# Editing a minibinder against a DUF3168 domain-containing protein

The target was a DUF3168 domain-containing protein.

Target sequence: MIEAKINDTLKTLCDGRISPLVAEQGTQKPYICYTKVSEVYGDVMSGQSYVTYCFQIDVYAKTLFDAETISKQAYEALKPLKPFNVSNHHDYESDTGLYRATLEFFLLN

Starting minibinder: GGLILEQVQLLRGIVIPIFLNEKGQKVVVNVKPEKGEPRAVLDSMDDDMIVVNIYQPREVSKEEVKRNLDKIMDAVEKIIEQKGKEPVKIELN

Here is the predicted structure of the unmutated complex.
């Protein structure tokens, strides 16, 4: 359910090269992987019970500029889902020669 | 106050008490570690949900949050009343 919302939200990016967890070998660059890192239910004191998800969005690209630009576009696209505890960072994956921009956030459902 | 505690979550070192206010908005409070003055800061506010960050110099437990609920509610009410104009000092103990 929530993964489908993430996928639908991000589909307009990277010509739709959006994959859960890992991309297939040979996927053209740039591409996006999304991961539901965890989910939690809390101690319900009264009223409604909520689930909070932690998601990670990884943008892989041949340049840092492209990775960061696409990551910013992903963040803008995700805003209607009301993400909170948003953070980002980037690194370089020497095995593949790709830059990676990582966006992490929580979603309340 | 008008805040009713509905749930307390713990996710990735952040303790998240969730309240309902008199207007029916969810008030999501993130109690998380960060250097600097212990403080509450408004993150966002819309018709359905208000998000407040409470920064402390160390990780706190669910039990510490539950023990300090009065302080948290007071700080949250203040930050909401002023619409996040300034941080509100709050230190949990």
């Amino acid at each position: 359910m929530i993964e489908a919302k993430i996928n639908d939200t991000l589909k307009t990016l990277c010509d739709g090269r959006i994959s859960p967890l890992v991309a297939e070998q040979g996927t053209q660059k740039p591409y996006i992987c999304y991961t539901k890192v965890s989910e939690v239910y809390g101690d319900v004191m009264s009223g409604q019970s909520y689930v909070t998800y932690c998601f990670q969005i990884d943008v892989y690209a041949k340049t840092l500029f492209d990775a960061e630009t696409i990551s910013k576009q992903a963040y803008e696209a995700l805003k209607p889902l009301k993400p909170f505890n948003v953070s980002n960072h980037h690194d370089y994956e020497s095995d593949t020669g790709l830059y990676r921009a990582t966006l992490e956030f929580f979603l309340l459902n | 106050g008008g805040l009713i505690l509905e749930q307390v979550q713990l996710l990735r070192g952040i303790v998240i008490p969730i309240f309902l206010n008199e207007k029916g908005q969810k008030v999501v409070v993130n109690v998380k570690p960060e250097k600097g003055e212990p403080r509450a800061v408004l993150d966002s506010m819309d018709d359905d949900m208000i998000v407040v960050n409470i920064y402390q110099p160390r990780e706190v437990s669910k039990e510490e949050v539950k023990r300090n609920l009065d302080k948290i509610m007071d700080a949250v009410e203040k930050i909401i009343e002023q619409k996040g104009k300034e941080p509100v000092k709050i230190e949990l103990n």

All structures and outcomes described here came from computation, and none was measured in an experiment.

## Mutant 1: Q7S

Gln7, in the binder's first strand, rested against the target's Gly42, Val44 and Tyr50 and hydrogen-bonded to the Tyr50 backbone. Shortening it to serine left predicted affinity about the same, so the starting design remained the baseline.

Ser7 gave up those contacts and bonded to the backbone of target Asp43, which may have offset the loss.

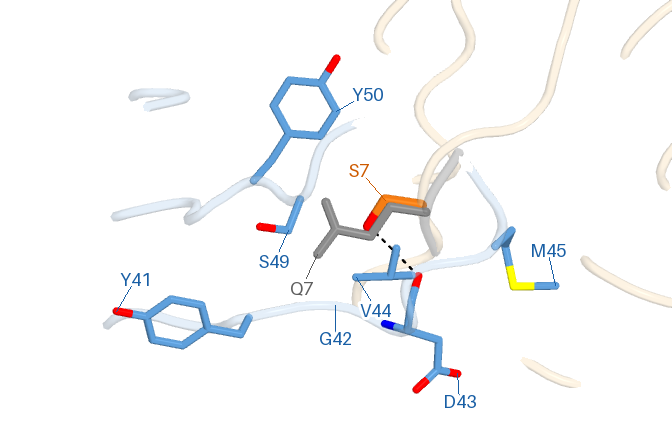
Q7S near target Gly42, Asp43, Val44 and Tyr50, with the old side chain in gray, the new one in orange and target residues in blue. Each close-up shows one of several predicted models, with close polar atoms joined by dashes; some don't hold up in repeat predictions, and the text doesn't count them.

## Mutant 2: E6A/Q9L

Binder Glu6 paired its backbone with target Met45 and Ser46, lay against Ser46 and Tyr50, and hydrogen-bonded to Tyr50 and the Gln48 backbone. Further along the first strand, Gln9 touched target Val40 and Gly42 and bonded to Thr52 and the Tyr50 backbone. The double mutant came out far behind in the prediction and was dropped.

No reliable bound arrangement emerged. Neither alanine nor leucine can form side-chain hydrogen bonds, a plausible cause, though the two edits could not be judged separately.

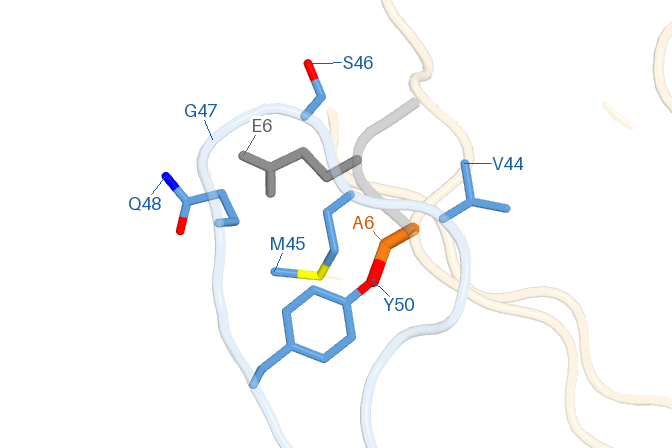
E6A beside target Met45, Ser46, Gln48 and Tyr50.

## Mutant 3: P33K

Pro33, in the binder's third strand, had no lasting contact with the target. With lysine there, predicted affinity hardly moved, and the baseline stood.

Lys33 did not engage the target either, so its charge apparently had nothing to act on.

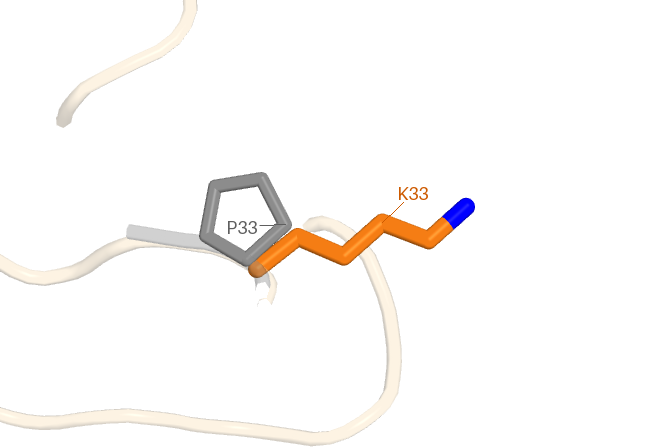
P33K, with no target residue near enough to be drawn.

## Mutant 4: E6D/K62M

These edits shortened binder Glu6, which reached target Gln48 and Tyr50, and replaced Lys62 in the binder's helix, which formed a salt bridge with target Asp43. Together they were predicted to impair binding and were not kept.

Asp6 still bonded to Tyr50, touched Val44 and bonded to the Met45 backbone, but the original backbone pairing was gone, as was binder Leu5's hold on Met45 and Ser46. Neutral Met62 left Asp43. Despite new contacts from binder Leu11 and Arg12, the loosened strand, the missing salt bridge or both probably hurt.

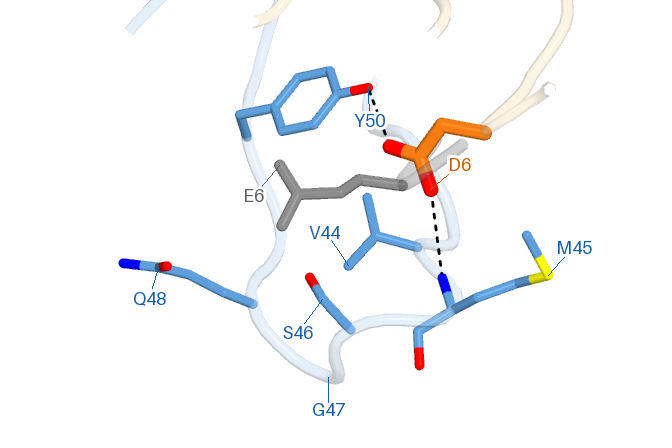
E6D among target Val44, Met45, Ser46, Gln48 and Tyr50.

## Mutant 5: I4T

Ile4, early in the binder's first strand, only grazed target Ser46. Predicted affinity decreased sharply with threonine in its place, and the edit was discarded.

The complex could not be modelled with confidence. So faint a contact does not explain the drop, although the larger nonpolar side chain may have supported the binder's own structure.

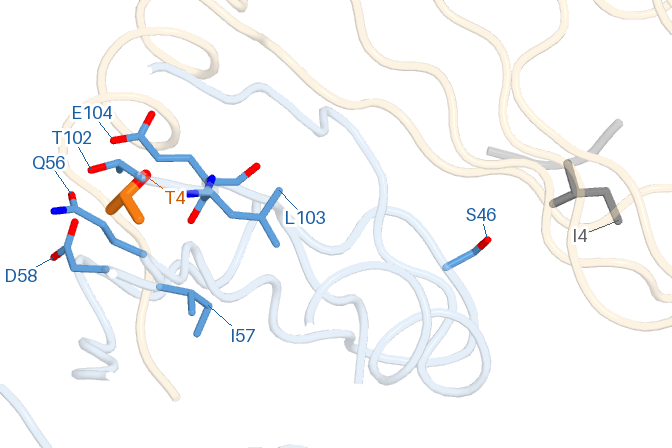
I4T overlaid on the baseline's pose, with target residues including Ser46 drawn.

## Mutant 6: E6L/L11I

Binder Glu6 lost the carboxylate that bonded to target Tyr50, while Leu11, seated on target Val40, Thr52 and Phe106, became its isomer. This pair came out behind in the prediction, leaving the baseline unchanged.

Ile11 kept the same partners. Leu6 preserved the backbone pairing with Met45 and Ser46 but none of the glutamate's other contacts, and binder Gln7 slipped off Gly42 and Val44. The contacts pointed toward position 6 as the likelier cause, without proving it.

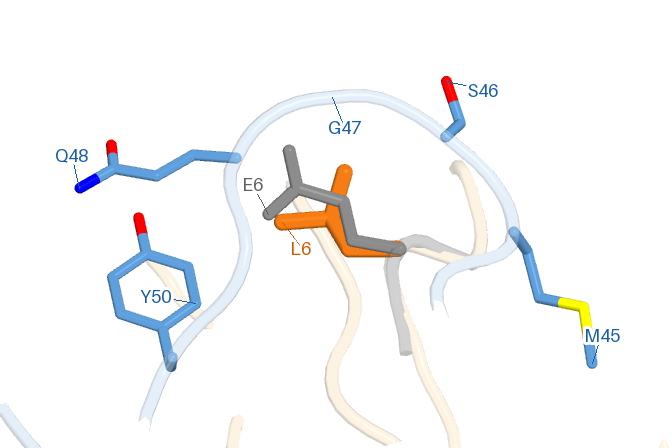
E6L next to target Met45, Ser46, Gln48 and Tyr50.

## Mutant 7: I16V

Ile16, in the binder's second strand, leaned on the ring of target Phe106. Trimming it to valine was expected to reduce affinity, so isoleucine stayed.

Val16 no longer reached the target consistently. Binder Leu11 and Met49 picked up target Phe84, while several first-strand contacts faded. Valine is just one carbon smaller, but that length seemed necessary to meet Phe106.

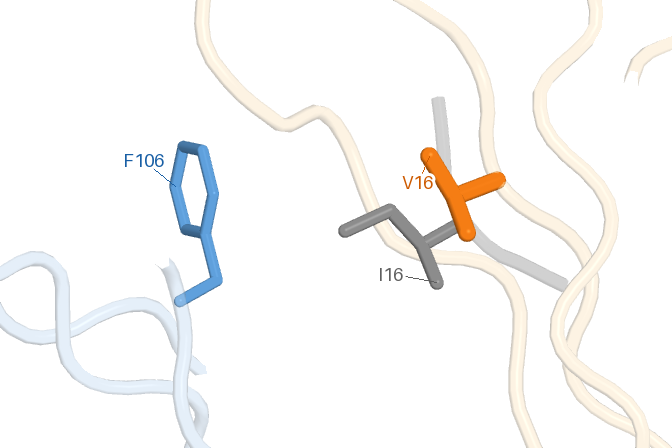
I16V and target Phe106.

## Mutant 8: I18T

Also in the second strand, binder Ile18 sat against target Tyr50. Threonine was predicted to impair binding severely and was not adopted.

The model found no dependable placement for this binder. Threonine is branched like isoleucine but smaller and polar, so it probably covered the aromatic ring poorly.

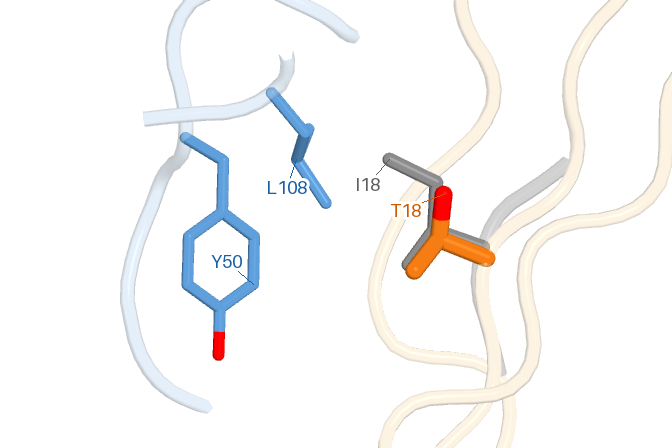
I18T near target Tyr50 and Leu108.

## Mutant 9: N30K/K66I

Asn30, in the binder's third strand, touched target Phe84 and Asn85 and hydrogen-bonded to the latter. Lys66, in the helix, formed a salt bridge with target Asp43. Replacing both caused a large decrease in predicted affinity, and the baseline held.

No trustworthy complex was obtained. A long, charged lysine may have fitted badly in the asparagine's spot, and isoleucine cannot make a salt bridge. Either could have been responsible.

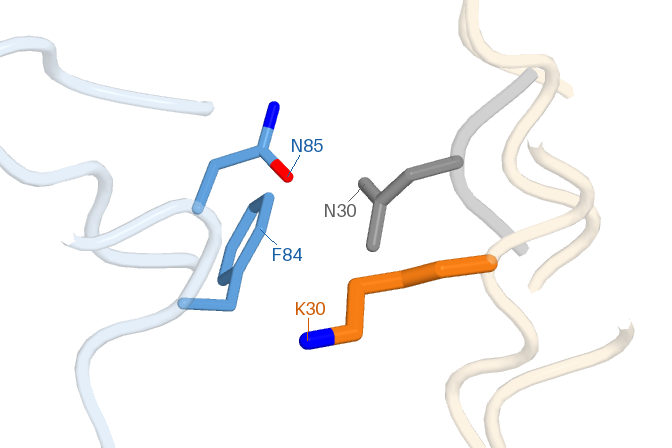
N30K beside target Phe84 and Asn85.

## Mutant 10: E6L

This time leucine alone replaced binder Glu6, the partner of target Met45, Ser46, Gln48 and Tyr50. It finished far behind in the prediction and was set aside.

With no second edit, the loss belonged to position 6, and no convincing binding mode remained. Glutamate's polar tip probably helped fasten the strand to the target loop, and the aspartate pairing in mutant 4 hinted that length mattered too. Why E6L fared less badly alongside L11I was unclear.

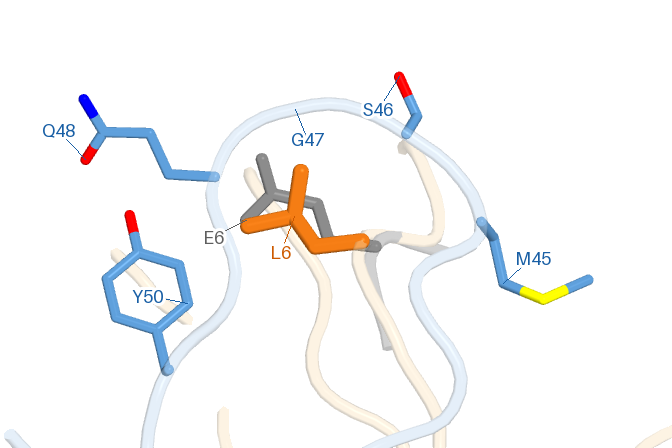
E6L with target Met45, Ser46, Gln48 and Tyr50.

## Mutant 11: N30D/D46P

Binder Asn30 met target Phe84 and Asn85, while Asp46, in the binder's fourth strand, formed a salt bridge with target Lys82. The two edits were expected to reduce affinity greatly, and neither was retained.

The bound pose was uncertain. Aspartate keeps asparagine's shape but cannot donate a side-chain hydrogen bond. Proline removes the charge facing Lys82 and tends to disrupt strands, offering a second explanation.

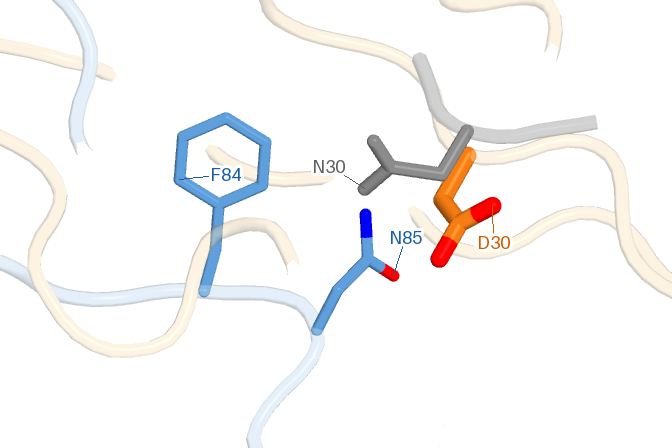
N30D placed on the baseline's pose, near target Phe84 and Asn85.

## Mutant 12: L10K

Leu10, in the binder's first strand, made only glancing contact with target Val40. Lysine was predicted to improve binding, and L10K became part of the baseline.

Lys10 brushed Val40 just as lightly, so direct contacts did not explain the gain. Lysine may have suited an exposed position better, or its positive charge may have complemented the acidic target from a distance.

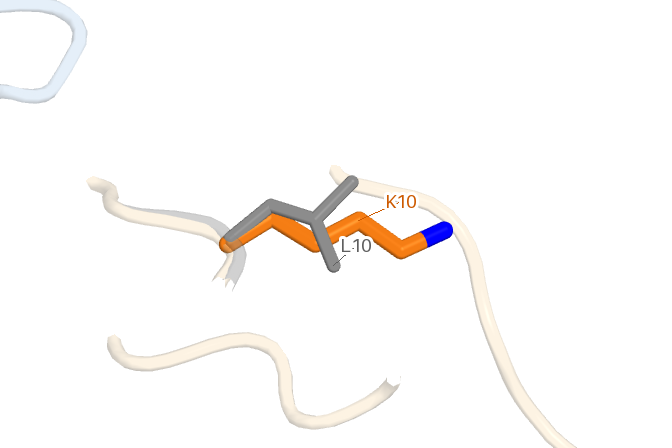
L10K, with no target residue within drawing range.

## Mutant 13: K26F/V28N

Both edits fell in the binder's third strand, where Lys26 lay on target Tyr50 and Leu108 and Val28 on target Phe84. Predicted affinity decreased steeply, so the L10K baseline stayed.

The model could not settle on a complex. A rigid phenyl ring may have crowded the space used by a flexible lysine, and polar asparagine was probably a poor partner for Phe84. Their separate effects were unknown.

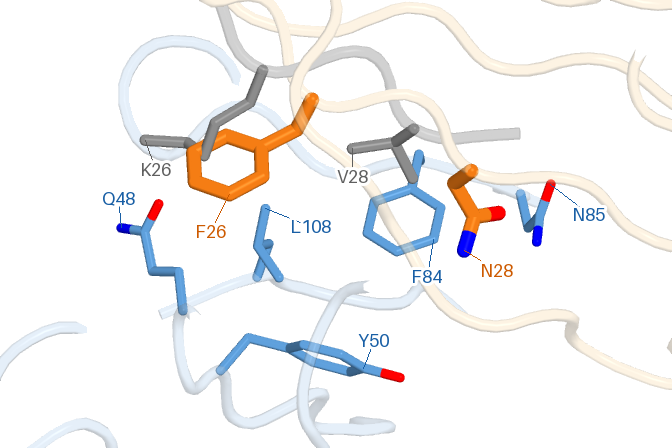
K26F/V28N with target Tyr50, Phe84 and Leu108.

## Mutant 14: K10E/K62R

One edit reversed the charge of binder Lys10, which skimmed target Val40. The other put arginine at Lys62, a salt-bridge partner of target Asp43. The combination fell behind in the prediction and was not carried forward.

Arg62 kept the salt bridge and Glu10 still skimmed Val40, so the contacts offered no explanation. A preference for positive charge at position 10 would fit both this mutant and L10K, but arginine may have contributed.

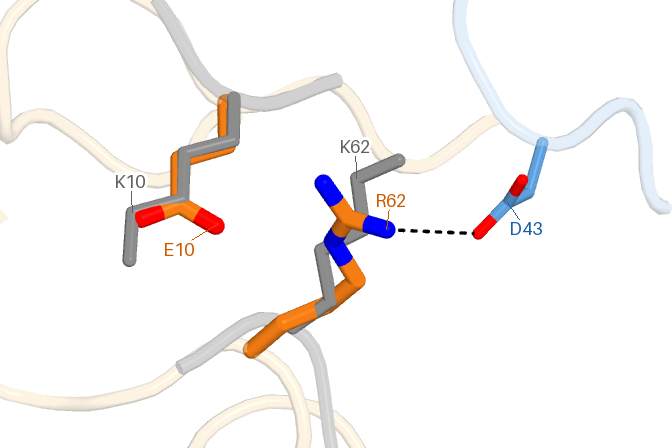
K10E/K62R, with target Asp43 drawn.

## Mutant 15: N30Q/K62H

Binder Asn30, bonded to target Asn85, was lengthened by one carbon, and Lys62, paired with target Asp43, became histidine. The edits were predicted to impair binding heavily and were dropped.

There was no credible pose to inspect. Glutamine may have overshot Asn85, while histidine is shorter than lysine and mostly neutral. Every Asn30 replacement so far had fared very poorly, though always with a second edit that threatened a salt bridge.

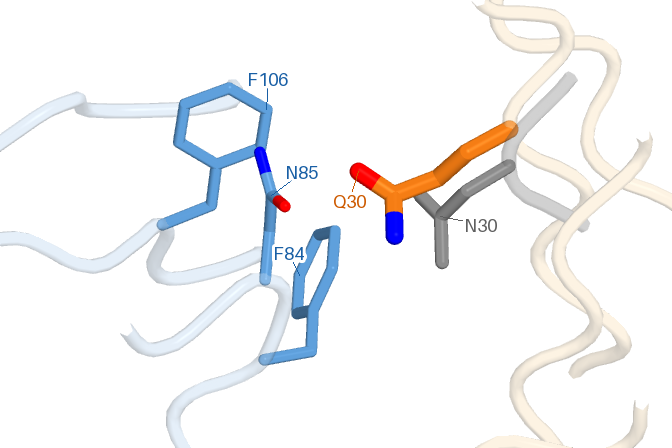
N30Q near target Phe84, Asn85 and Phe106.

## Mutant 16: Q56D

Gln56, in the binder's fifth strand, made no regular contact with the target. Aspartate was expected to reduce affinity, and the baseline kept its glutamine.

Asp56 also stayed clear of the target. Binder Glu6 stopped resting on target Ser46, which seemed too little to explain the result. Added negative charge or aspartate's poor fit in strands might have mattered.

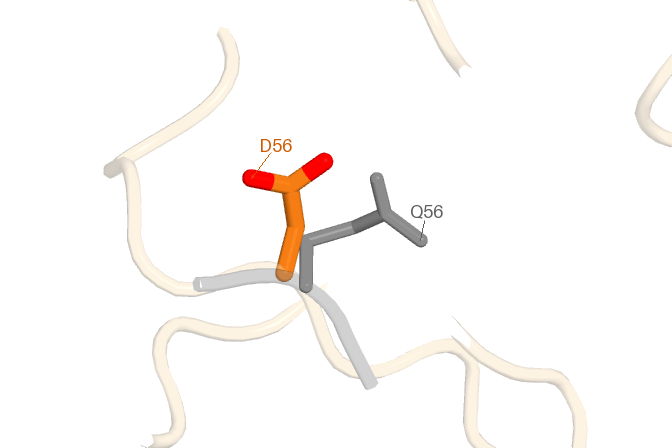
Q56D, with no target residue close enough to appear.

## Mutant 17: Q9T/P17L

Binder Gln9 touched target Val40 and Gly42 and bonded to Thr52 and the Tyr50 backbone. Pro17, in the second strand, had no stable target contact. Predicted affinity increased, and both edits joined L10K in the baseline.

Thr9 stayed on Val40 and Gly42 without the hydrogen bonds, which were evidently dispensable in this combination. Leu17 remained off the target, but its neighbours gained partners: Ile16 reached target Phe84 and Ile18 reached Leu108. Binder Lys62 also settled against Asp43, while Glu6 came off Ser46 apart from its backbone bond.

Threonine favors strands, and removing proline may have let the second strand lie better. Neither edit was tested alone, so neither could take the credit.

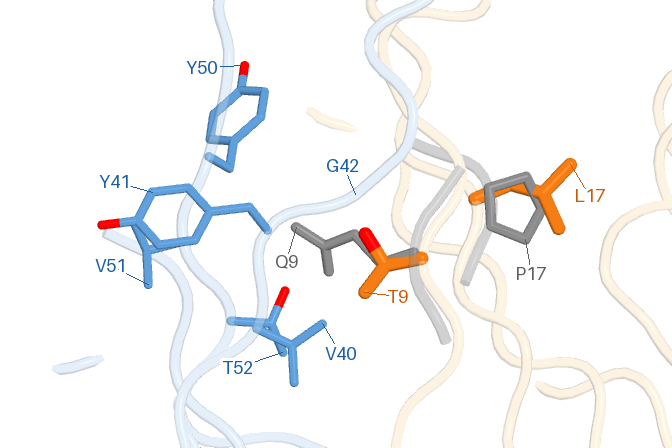
Q9T/P17L with target Val40, Gly42, Tyr50 and Thr52.

## Mutant 18: Q7S

Serine was tried again on the updated baseline, where binder Gln7 still touched target Gly42, Val44 and Tyr50. The prediction showed essentially no change, and glutamine stayed.

Ser7 kept only a contact with Tyr50, while binder Val8 and Lys66 gained contact with target Met45. As before, small adjustments appeared to compensate for the shorter side chain.

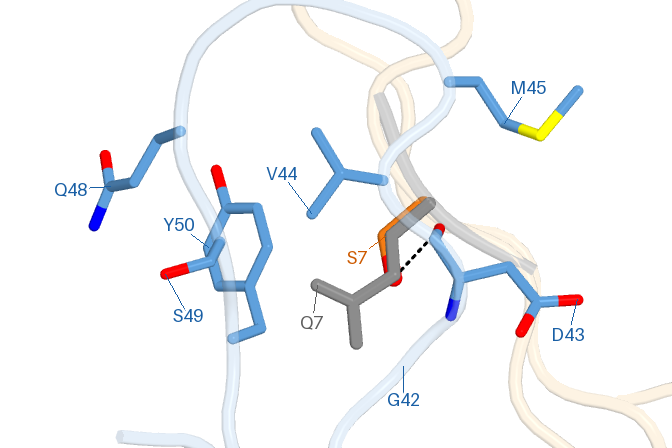
Q7S among target Gly42, Val44, Met45 and Tyr50.

## The final design

The best design overall was mutant 17, carrying Q9T/L10K/P17L. It came out ahead of the starting design in the prediction, with a confidently modelled interface.

Final sequence: GGLILEQVTKLRGIVILIFLNEKGQKVVVNVKPEKGEPRAVLDSMDDDMIVVNIYQPREVSKEEVKRNLDKIMDAVEKIIEQKGKEPVKIELN

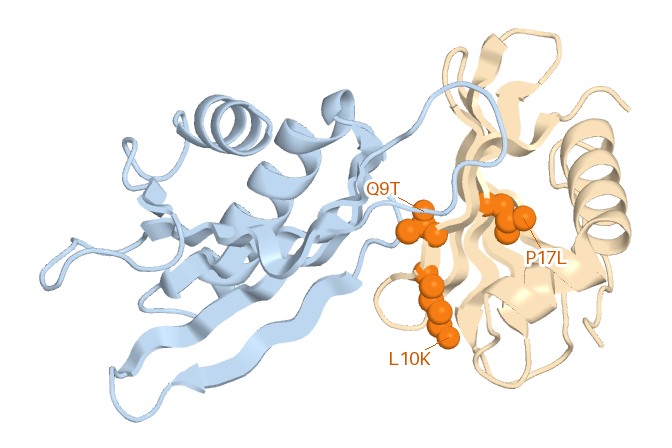
The whole final complex, with the target in pale blue, the binder in pale orange and the side chains changed from the start as orange spheres.

## What this target wanted from a binder

The predictions favored a first strand whose backbone, at binder Leu5, Glu6 and Val8, bonded to the target loop from Asp43 to Ser46. Position 6 called for glutamate reaching target Tyr50. Position 7 accepted serine, and position 9 worked with threonine when paired with Leu17.

They also favored nonpolar cover for the target's aromatic residues: binder Leu11, Ile14 and Ile16 on Phe106, Ile18 on Tyr50 and Leu108, and Val28 and Val51 on Phe84. Isoleucine was preferred to valine at 16 and to threonine at 18.

Around that core, the best model kept binder Asn30 bonded to target Asn85, with salt bridges from binder Arg12 to Glu104, Asp46 to Lys82, and Lys62 and Lys66 to Asp43. None of these was tested in isolation, so keeping them was the cautious choice.

The edits to avoid, by these predictions, were those that replaced Glu6, shrank Ile16 or Ile18, or changed Lys26 and Val28 together. Positions with little or no target contact mattered too: lysine was favored at 10, while threonine at 4 and aspartate at 56 were disfavored.